# A nanobody against an acyl carrier protein

An aspartate on one helix of the target, an acyl carrier protein from Hyphomicrobiales, lies at the center of this site, cradled by the CDR2 loop of a nanobody.

Target sequence: MISEAEVYSAMREIFSDVFMRDDIEISPSLSAKDVKEWDSFKNVEVILATETYFTVKLTSAEIDNLRTLSDLVRIAAQRGRLPAHPA

Starting nanobody: QVQLVESGGSLVQPGGSLRLSCAASGRTFSVYATGWFRQAPGKEREFVAAISKLGSNTNYADSAKGRFTLSRDNTKNTVYLQMNSLKPDDTAVYYCAAGVRLNLSSRTEEYDYWGQGTQVTVSS

Predicted complex (target, then binder):
């Protein structure tokens, strides 16, 4: 297990890399409604980048139930791990 | 501050394939976007491809699209350039470069660190 604080810190890097922007406010309530470019394809990219970063695989049920960033962070904190050389 | 070392350059026949590696010394390679550039004798350094710091995005020059694939493995601090369908026009010294900017720039001045290069020769 890793702390949710550590996961939120990494999410800033993940979102900047996926969206090529550094101005997205990372918060538990963040969702696709807050980011114009966050369409269904970008959603897949966020999930894949998260899986790669934390070495975790989300189930189809987990993916279907994602509502806000806090849901993704919880899964990564519970079942993921930090990379040996974090960004 | 970061040191970049290219490897994998060699002599290949037209139509052949080659994989270049760019290895970084340092704990923070994953904070850098990485670009590949090339330079043939008598020509300016030319953009080939760039990859974002975690690998979610790439940018390819028109000459590379469809033939070259860029990837990275941050656990090994390494970026790879897979080059397929090589042509004599691909003959050059290939350089990797690293920069902190978010954009995947084709401009050399936007990269802060450079390797010494690796020679690729496609026999003609």
């Amino acid at each position: 297990m890793i702390s949710e604080a550590e996961v939120y810190s990494a999410m800033r890097e993940i979102f900047s890399d996926v969206f090529m922007r550094d101005d997205i406010e990372i918060s538990p309530s963040l969702s696709a409604k807050d980011v114009k470019e966050w369409d269904s394809f970008k959603n897949v990219e966020v999930i894949l980048a998260t899986e790669t970063y934390f070495t975790v695989k989300l189930t189809s049920a987990e993916i279907d139930n994602l509502r806000t960033l806090s849901d993704l962070v919880r899964i990564a904190a519970q079942r993921g791990r930090l990379p040996a050389h974090p960004a | 501050q970061v040191q970049l070392v290219e490897s994998g350059g060699s002599l290949v026949q037209p139509g052949g394939s080659l994989r270049l590696s760019c290895a970084a010394s340092g704990r923070t390679f994953s904070v850098y976007a990485t670009g590949w550039f090339r330079q043939a004798p008598g020509k300016e350094r030319e953009f080939v491809a760039a990859i974002s710091k975690l690998g979610s995005n790439t940018n390819y020059a028109d000459s590379a699209k469809g033939r070259f694939t860029l990837s990275r493995d941050n656990t090994k601090n390494t970026v790879y350039l897979q080059m397929n369908s090589l042509k004599p026009d691909d003959t050059a010294v290939y350089y990797c470069a690293a920069g902190v900017r978010l954009n995947l720039s084709s401009r050399t001045e936007e990269y802060d660190y450079w390797g010494q290069g690796t020679q690729v020769t496609v026999s003609s």

Numbering is sequential along each chain, rather than by an antibody scheme. The aspartate is D17, and binder residues S52 through N57 all hydrogen-bond to it. From CDR3, binder L102 and L104 rest against the target's M20–D22 loop.

All structures and shifts in binding described here are computational predictions, unconfirmed by measurement. Each step alters the best design so far and is compared with it.

## G55H and S56M

Binder G55 and S56 both bond to target D17 through the backbone; S56 adds another hydrogen bond and packs against D17 and V18. What is modeled here is G55H with S56M, and the pair appears to impair binding severely. No reliable pose emerges. Larger side chains may crowd the loop, though neither change can be blamed alone.

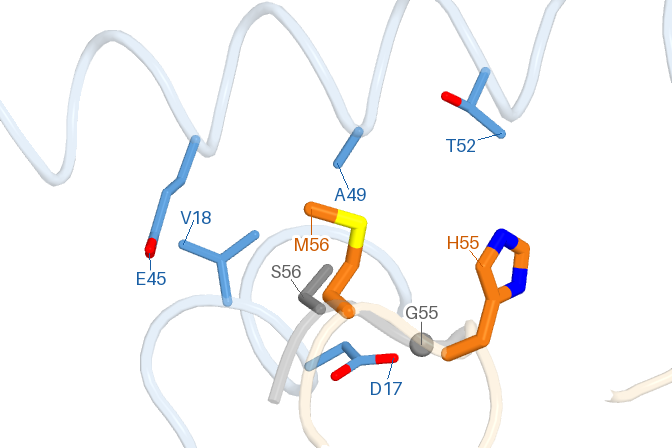
G55H and S56M near target D17, V18 and A49, with old side chains gray, new ones orange and target residues blue. In every panel, a dashed line is a polar contact in that particular model; some don't hold up in repeat predictions, and the text doesn't count them.

## S30D and L54E

Binder S30 grazes target H85 and A87, while L54 packs against E13, I14, D17 and Y53. The predicted effect of S30D with L54E is strongly unfavorable. The complex cannot be modeled with confidence. Repulsion between E54 and the target's acids is plausible, but S30D may contribute.

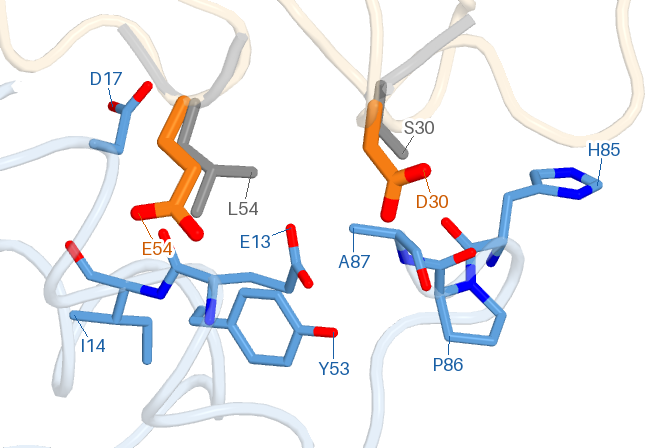
S30D and L54E laid onto the earlier pose, with target E13, D17, Y53 and H85.

## L54D

L54D alone replaces the same leucine, whose backbone also bonds to target D17. This sequence is predicted to bind far more loosely. It has no dependable pose, probably because a short, charged side chain suits neither nonpolar I14 nor acidic E13 and D17 on the target.

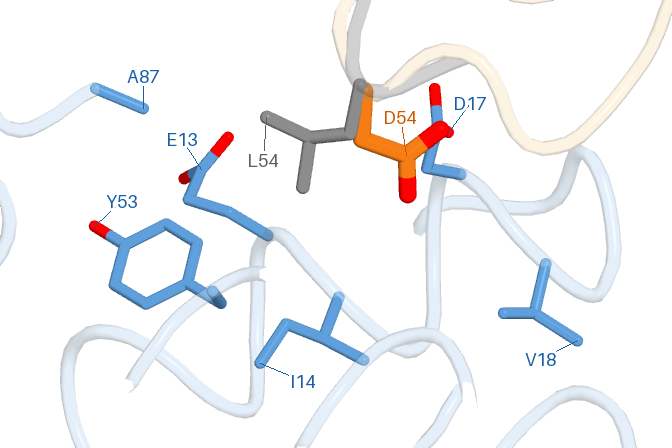
L54D laid onto the earlier pose, with target E13, I14, D17 and Y53.

## L102R

Binder L102 lies against target R21 and D22. Modeled with L102R, the nanobody appears to bind better, and the change is kept. Arginine forms a salt bridge with D22 and extends the packing to target S16 and M20, although binder K53 loses its hydrogen bond to S16. A long, positive side chain seems well matched to this acidic surface.

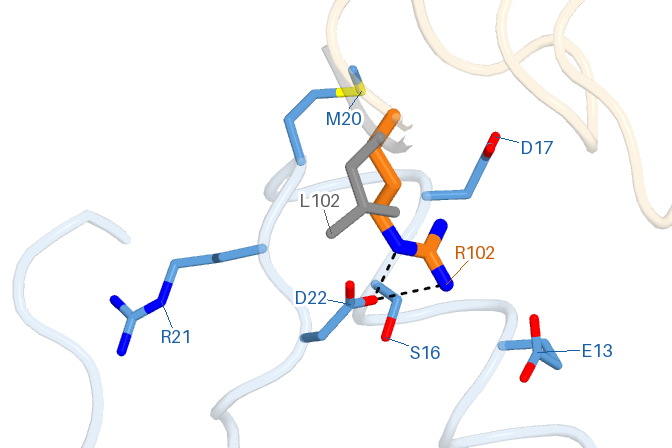
L102R beside target S16, M20, R21 and D22.

## G55Y

G55Y places an aromatic ring at the binder glycine whose backbone bonds to target D17. The computed result is highly unfavorable. No trustworthy pose is found. Glycine allows backbone angles that other residues resist, and this turn may depend on them.

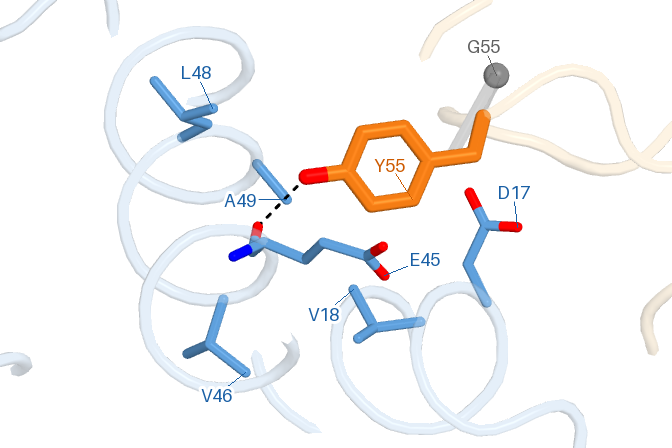
G55Y near target D17, V18, E45 and A49.

## N103S

Binder N103 only brushes target M20. The sequence containing N103S is expected to bind more loosely. Serine makes the same faint contact, so the interface offers no explanation for the loss.

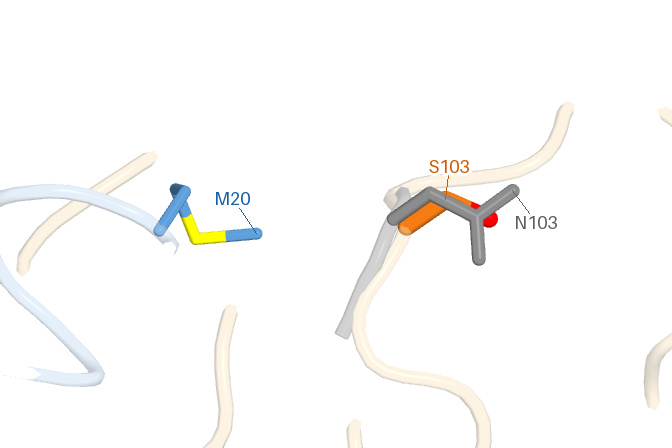
N103S beside target M20.

## S52Y

Binder S52 hydrogen-bonds to target D17. In the model, S52Y appears to damage binding badly. The binder's placement becomes uncertain. Tyrosine retains a hydroxyl, but presumably holds it too far out to serve in place of serine's.

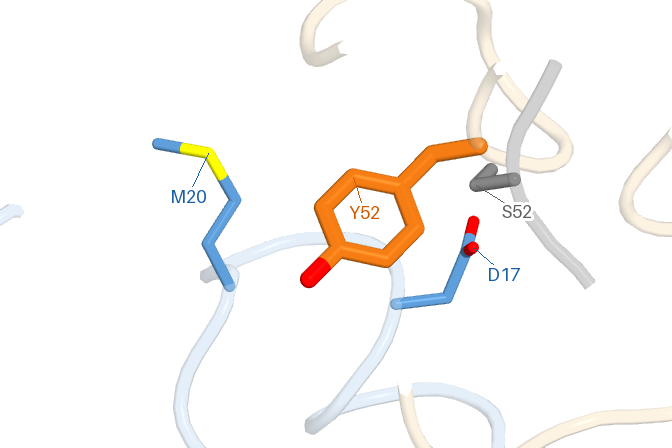
S52Y beside target D17 and M20.

## G55P

G55P puts proline at the glycine that makes a backbone bond to target D17. The prediction is sharply unfavorable. No credible complex results. Proline has no amide hydrogen to donate and restricts the backbone, either of which could upset the turn.

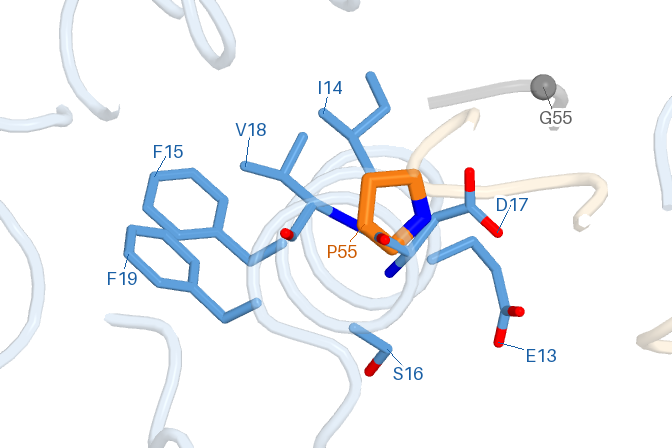
G55P laid onto the earlier pose, near target S16, D17 and V18.

## R102K

Binder R102 pairs with target D22 and packs along S16, M20, R21 and D22. With R102K, the nanobody is predicted to bind less tightly. Lysine preserves the salt bridge but loses the packing, which suggests that arginine's broad, flat guanidinium group contributes more than charge.

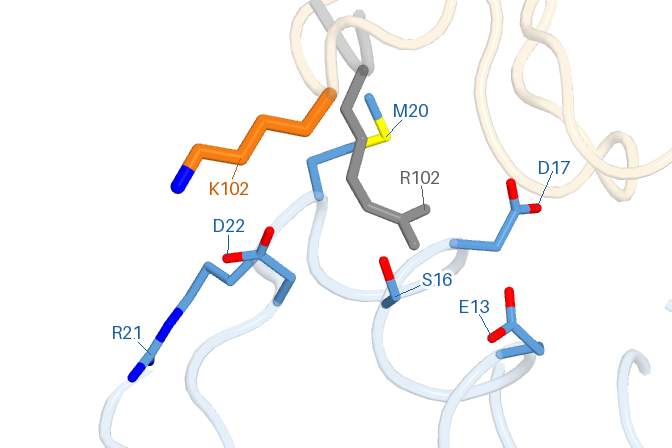
R102K with target S16, M20, R21 and D22.

## L54M

Binder L54 sits among target E13, I14, D17 and Y53. The modeled change, L54M, appears to weaken binding greatly. Methionine keeps all these neighbors and the backbone bond, so the contacts do not account for the drop. Leucine's branched shape may matter as well as its nonpolar character.

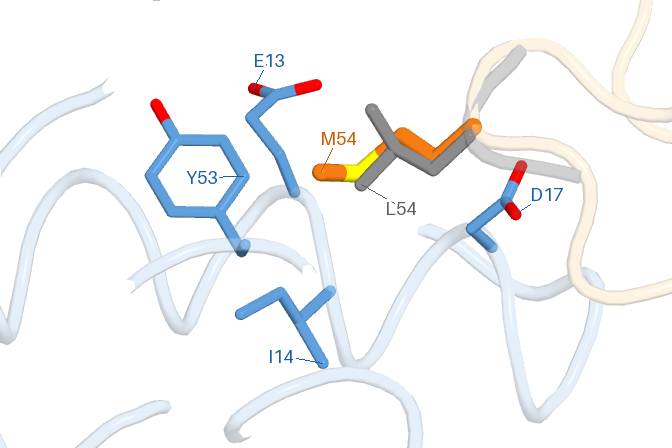
L54M among target E13, I14, D17 and Y53.

## S52N

S52N offers an amide in place of the binder hydroxyl that bonds to target D17. Its computed effect is very unfavorable. The pose is no longer well defined. Although asparagine can donate hydrogen bonds, its size and geometry probably do not fit here.

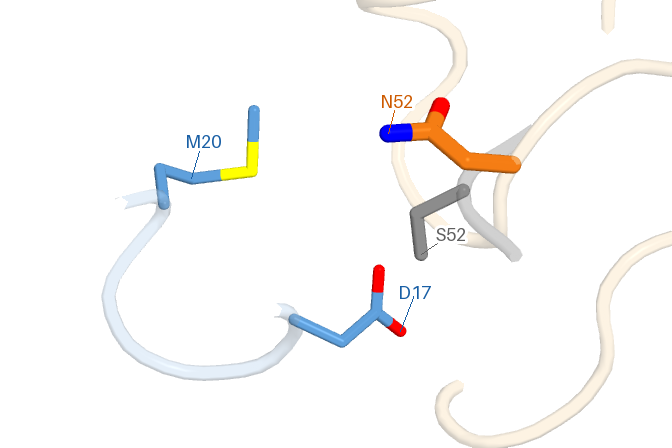
S52N near target D17 and M20.

## T58I and V100E

Neither binder T58 nor V100 touches the target consistently. The sequence containing T58I and V100E is predicted to bind more tightly, and both are carried forward. The new residues also make no lasting contact, but binder R102 gains a salt bridge with target D17, and binder T28 packs against target P86. The loops may be repositioned indirectly; the two changes cannot be credited separately.

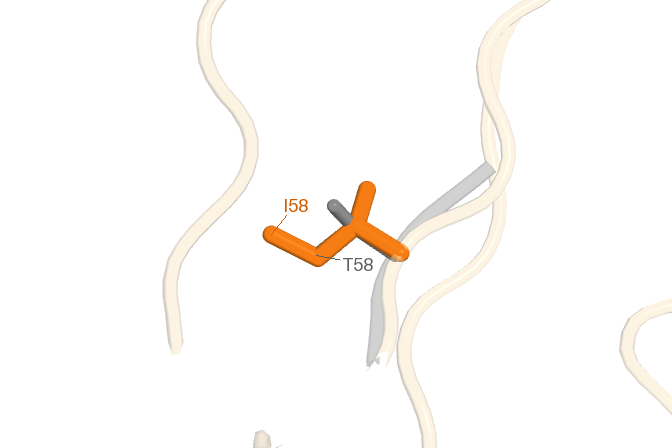
T58I, with no target residue close enough to be drawn.

## F29S

Binder F29, in CDR1, has no persistent contact with the target. When F29S is modeled, it appears to enhance binding, and it joins the best design so far. Serine likewise stays clear of the target. Binder K53 gains packing against target E13, while T28 leaves target P86 and R102 loses a hydrogen bond to the target's S16 backbone. This mixed exchange does not readily explain the gain.

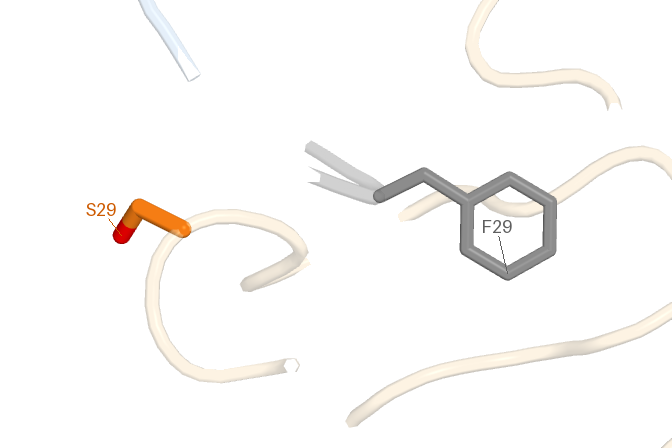
F29S, with the old binder laid onto the new pose and no target residue near enough to show.

## N57R

Binder N57 hydrogen-bonds to the backbone of target D17 and V18 and packs against M20. N57R is predicted to be deeply unfavorable. No convincing pose remains. Arginine is probably too long to reproduce the close bonds of asparagine's amide.

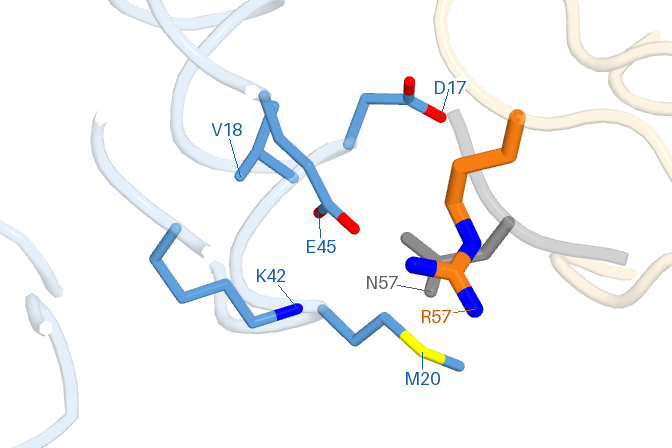
N57R near target D17, V18, M20 and K42.

## S56W and L104W

Binder S56 bonds to target D17 and packs against D17 and V18, while L104 rests on M20. The sequence with S56W and L104W is expected to bind more weakly. W56 reaches target E45, L48 and A49 but keeps only the backbone bond to D17; W104 stays on M20. Binder Y32 gains contact with target E13 as K53 and L54 lose theirs, and R102 leaves M20. The added surface apparently fails to repay these losses, though either tryptophan could be responsible.

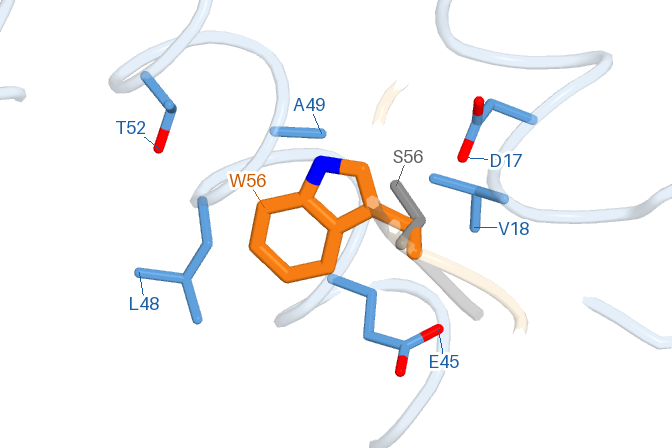
S56W with target D17, V18, E45, L48 and A49.

## L54Q

L54Q substitutes a neutral, polar residue for the binder leucine against target E13, I14, D17 and Y53. It appears, in the model, to impair binding heavily. The pose cannot be assigned reliably. Negative charge is therefore unlikely to be the whole problem at this position; taken with L54M, the result points to a need for leucine's particular fit.

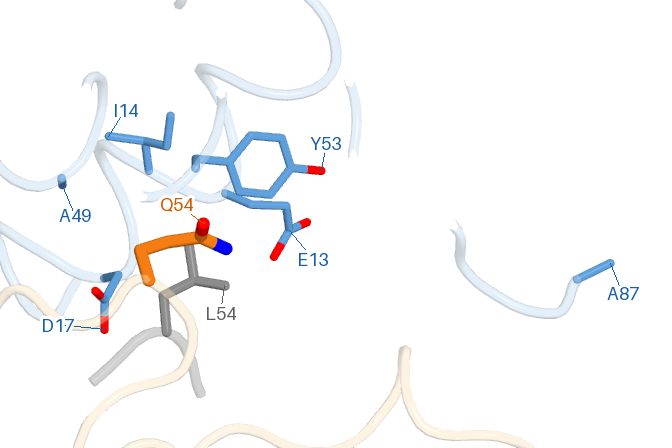
L54Q among target E13, I14, D17 and Y53.

## N57M

N57M removes the binder amide that bonds to the backbone of target D17 and V18, beside M20. The predicted outcome is markedly unfavorable. Methionine merely packs against V18. Binder Y32 finds target D17 and M20, and R102 gains a hydrogen bond to target S16 but loses packing there and a salt bridge with target E13; K53 also leaves E13. The missing bonds to the target backbone are the likeliest cause.

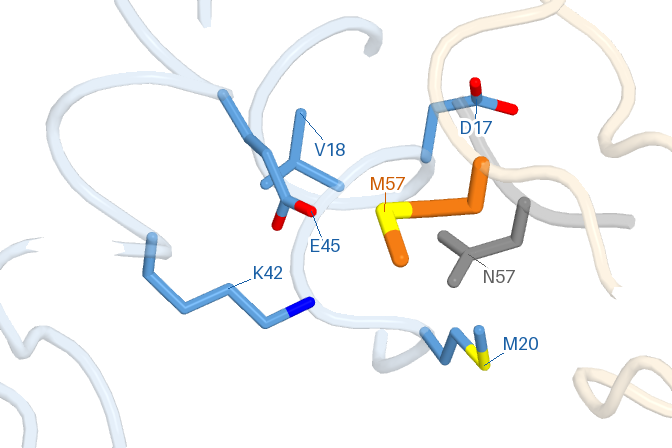
N57M beside target D17, V18 and M20.

## K53N and N57I

Binder K53 packs against target E13 and A87 and makes a backbone bond to D17, while N57 holds the backbone of D17 and V18. The sequence containing K53N and N57I is predicted to bind much more loosely. N53 retains only its backbone bond, I57 only touches V18, and binder R102 loses its E13 salt bridge and S16 packing. This resembles N57M, although K53N may add to the loss.

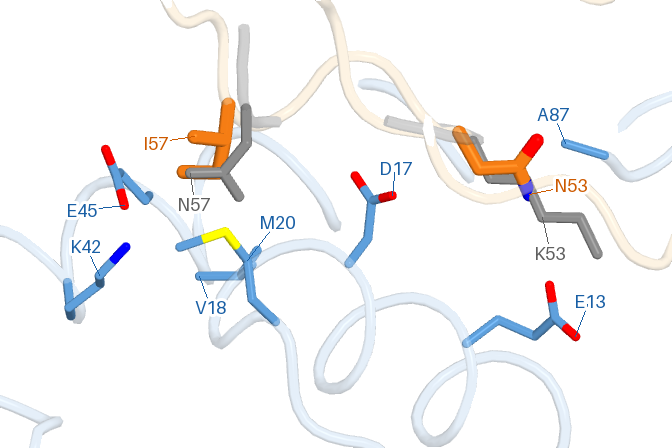
K53N and N57I with target E13, D17, V18, M20 and A87.

## S52A

S52A deletes the binder hydroxyl that bonds to target D17. As modeled, it appears to reduce binding greatly. Alanine packs against target M20, but the hydrogen bond is gone, and binder K53 loses contact with target E13. Since larger polar residues also fare poorly, the position seems to need both small size and a hydroxyl.

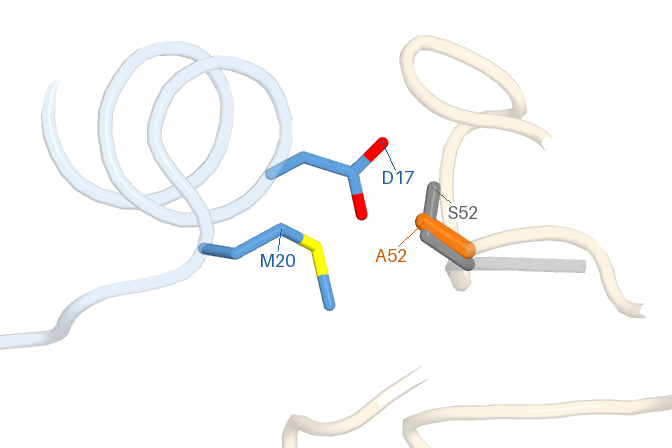
S52A beside target D17 and M20.

## F29S, T58I, V100E and L102R together

The best design overall carries these four changes. It is predicted to bind far better than the starting nanobody, with a confidently modeled interface.

Final sequence: QVQLVESGGSLVQPGGSLRLSCAASGRTSSVYATGWFRQAPGKEREFVAAISKLGSNINYADSAKGRFTLSRDNTKNTVYLQMNSLKPDDTAVYYCAAGERRNLSSRTEEYDYWGQGTQVTVSS

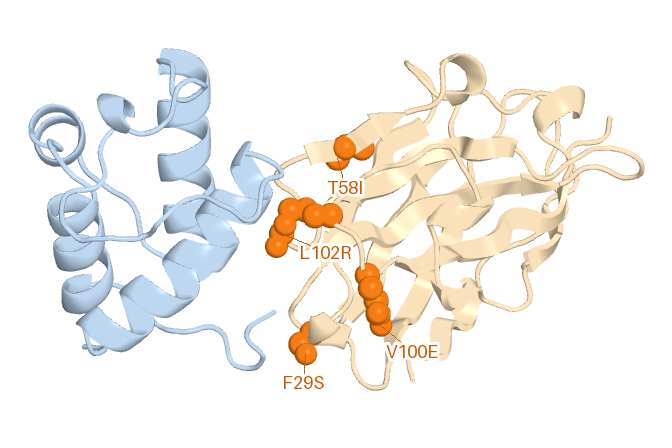
The final complex, with the target pale blue, the binder pale orange and the changed side chains as orange spheres.

The predictions favor a binder that surrounds target D17 with hydrogen bonds from the backbone of positions 53 to 56. Within that loop, they favor serine at 52, leucine at 54 against target I14 and Y53, glycine at 55, and asparagine at 57 to hold the target backbone at D17 and V18. Binder K53 and S56 are reasonable to retain, though neither is tested alone.

In CDR3, arginine is preferred at 102, where it finally forms salt bridges with target E13, D17 and D22 and packs along S16, M20 and R21. Binder L104 covers target M20, and asparagine is favored over serine at 103. Positions away from the contact surface can also improve predicted binding, for less evident reasons.

The predictions argue against bulk or proline at 55, polar or acidic residues and even methionine at 54, and any change that gives up the close hydrogen bonds of 52 and 57.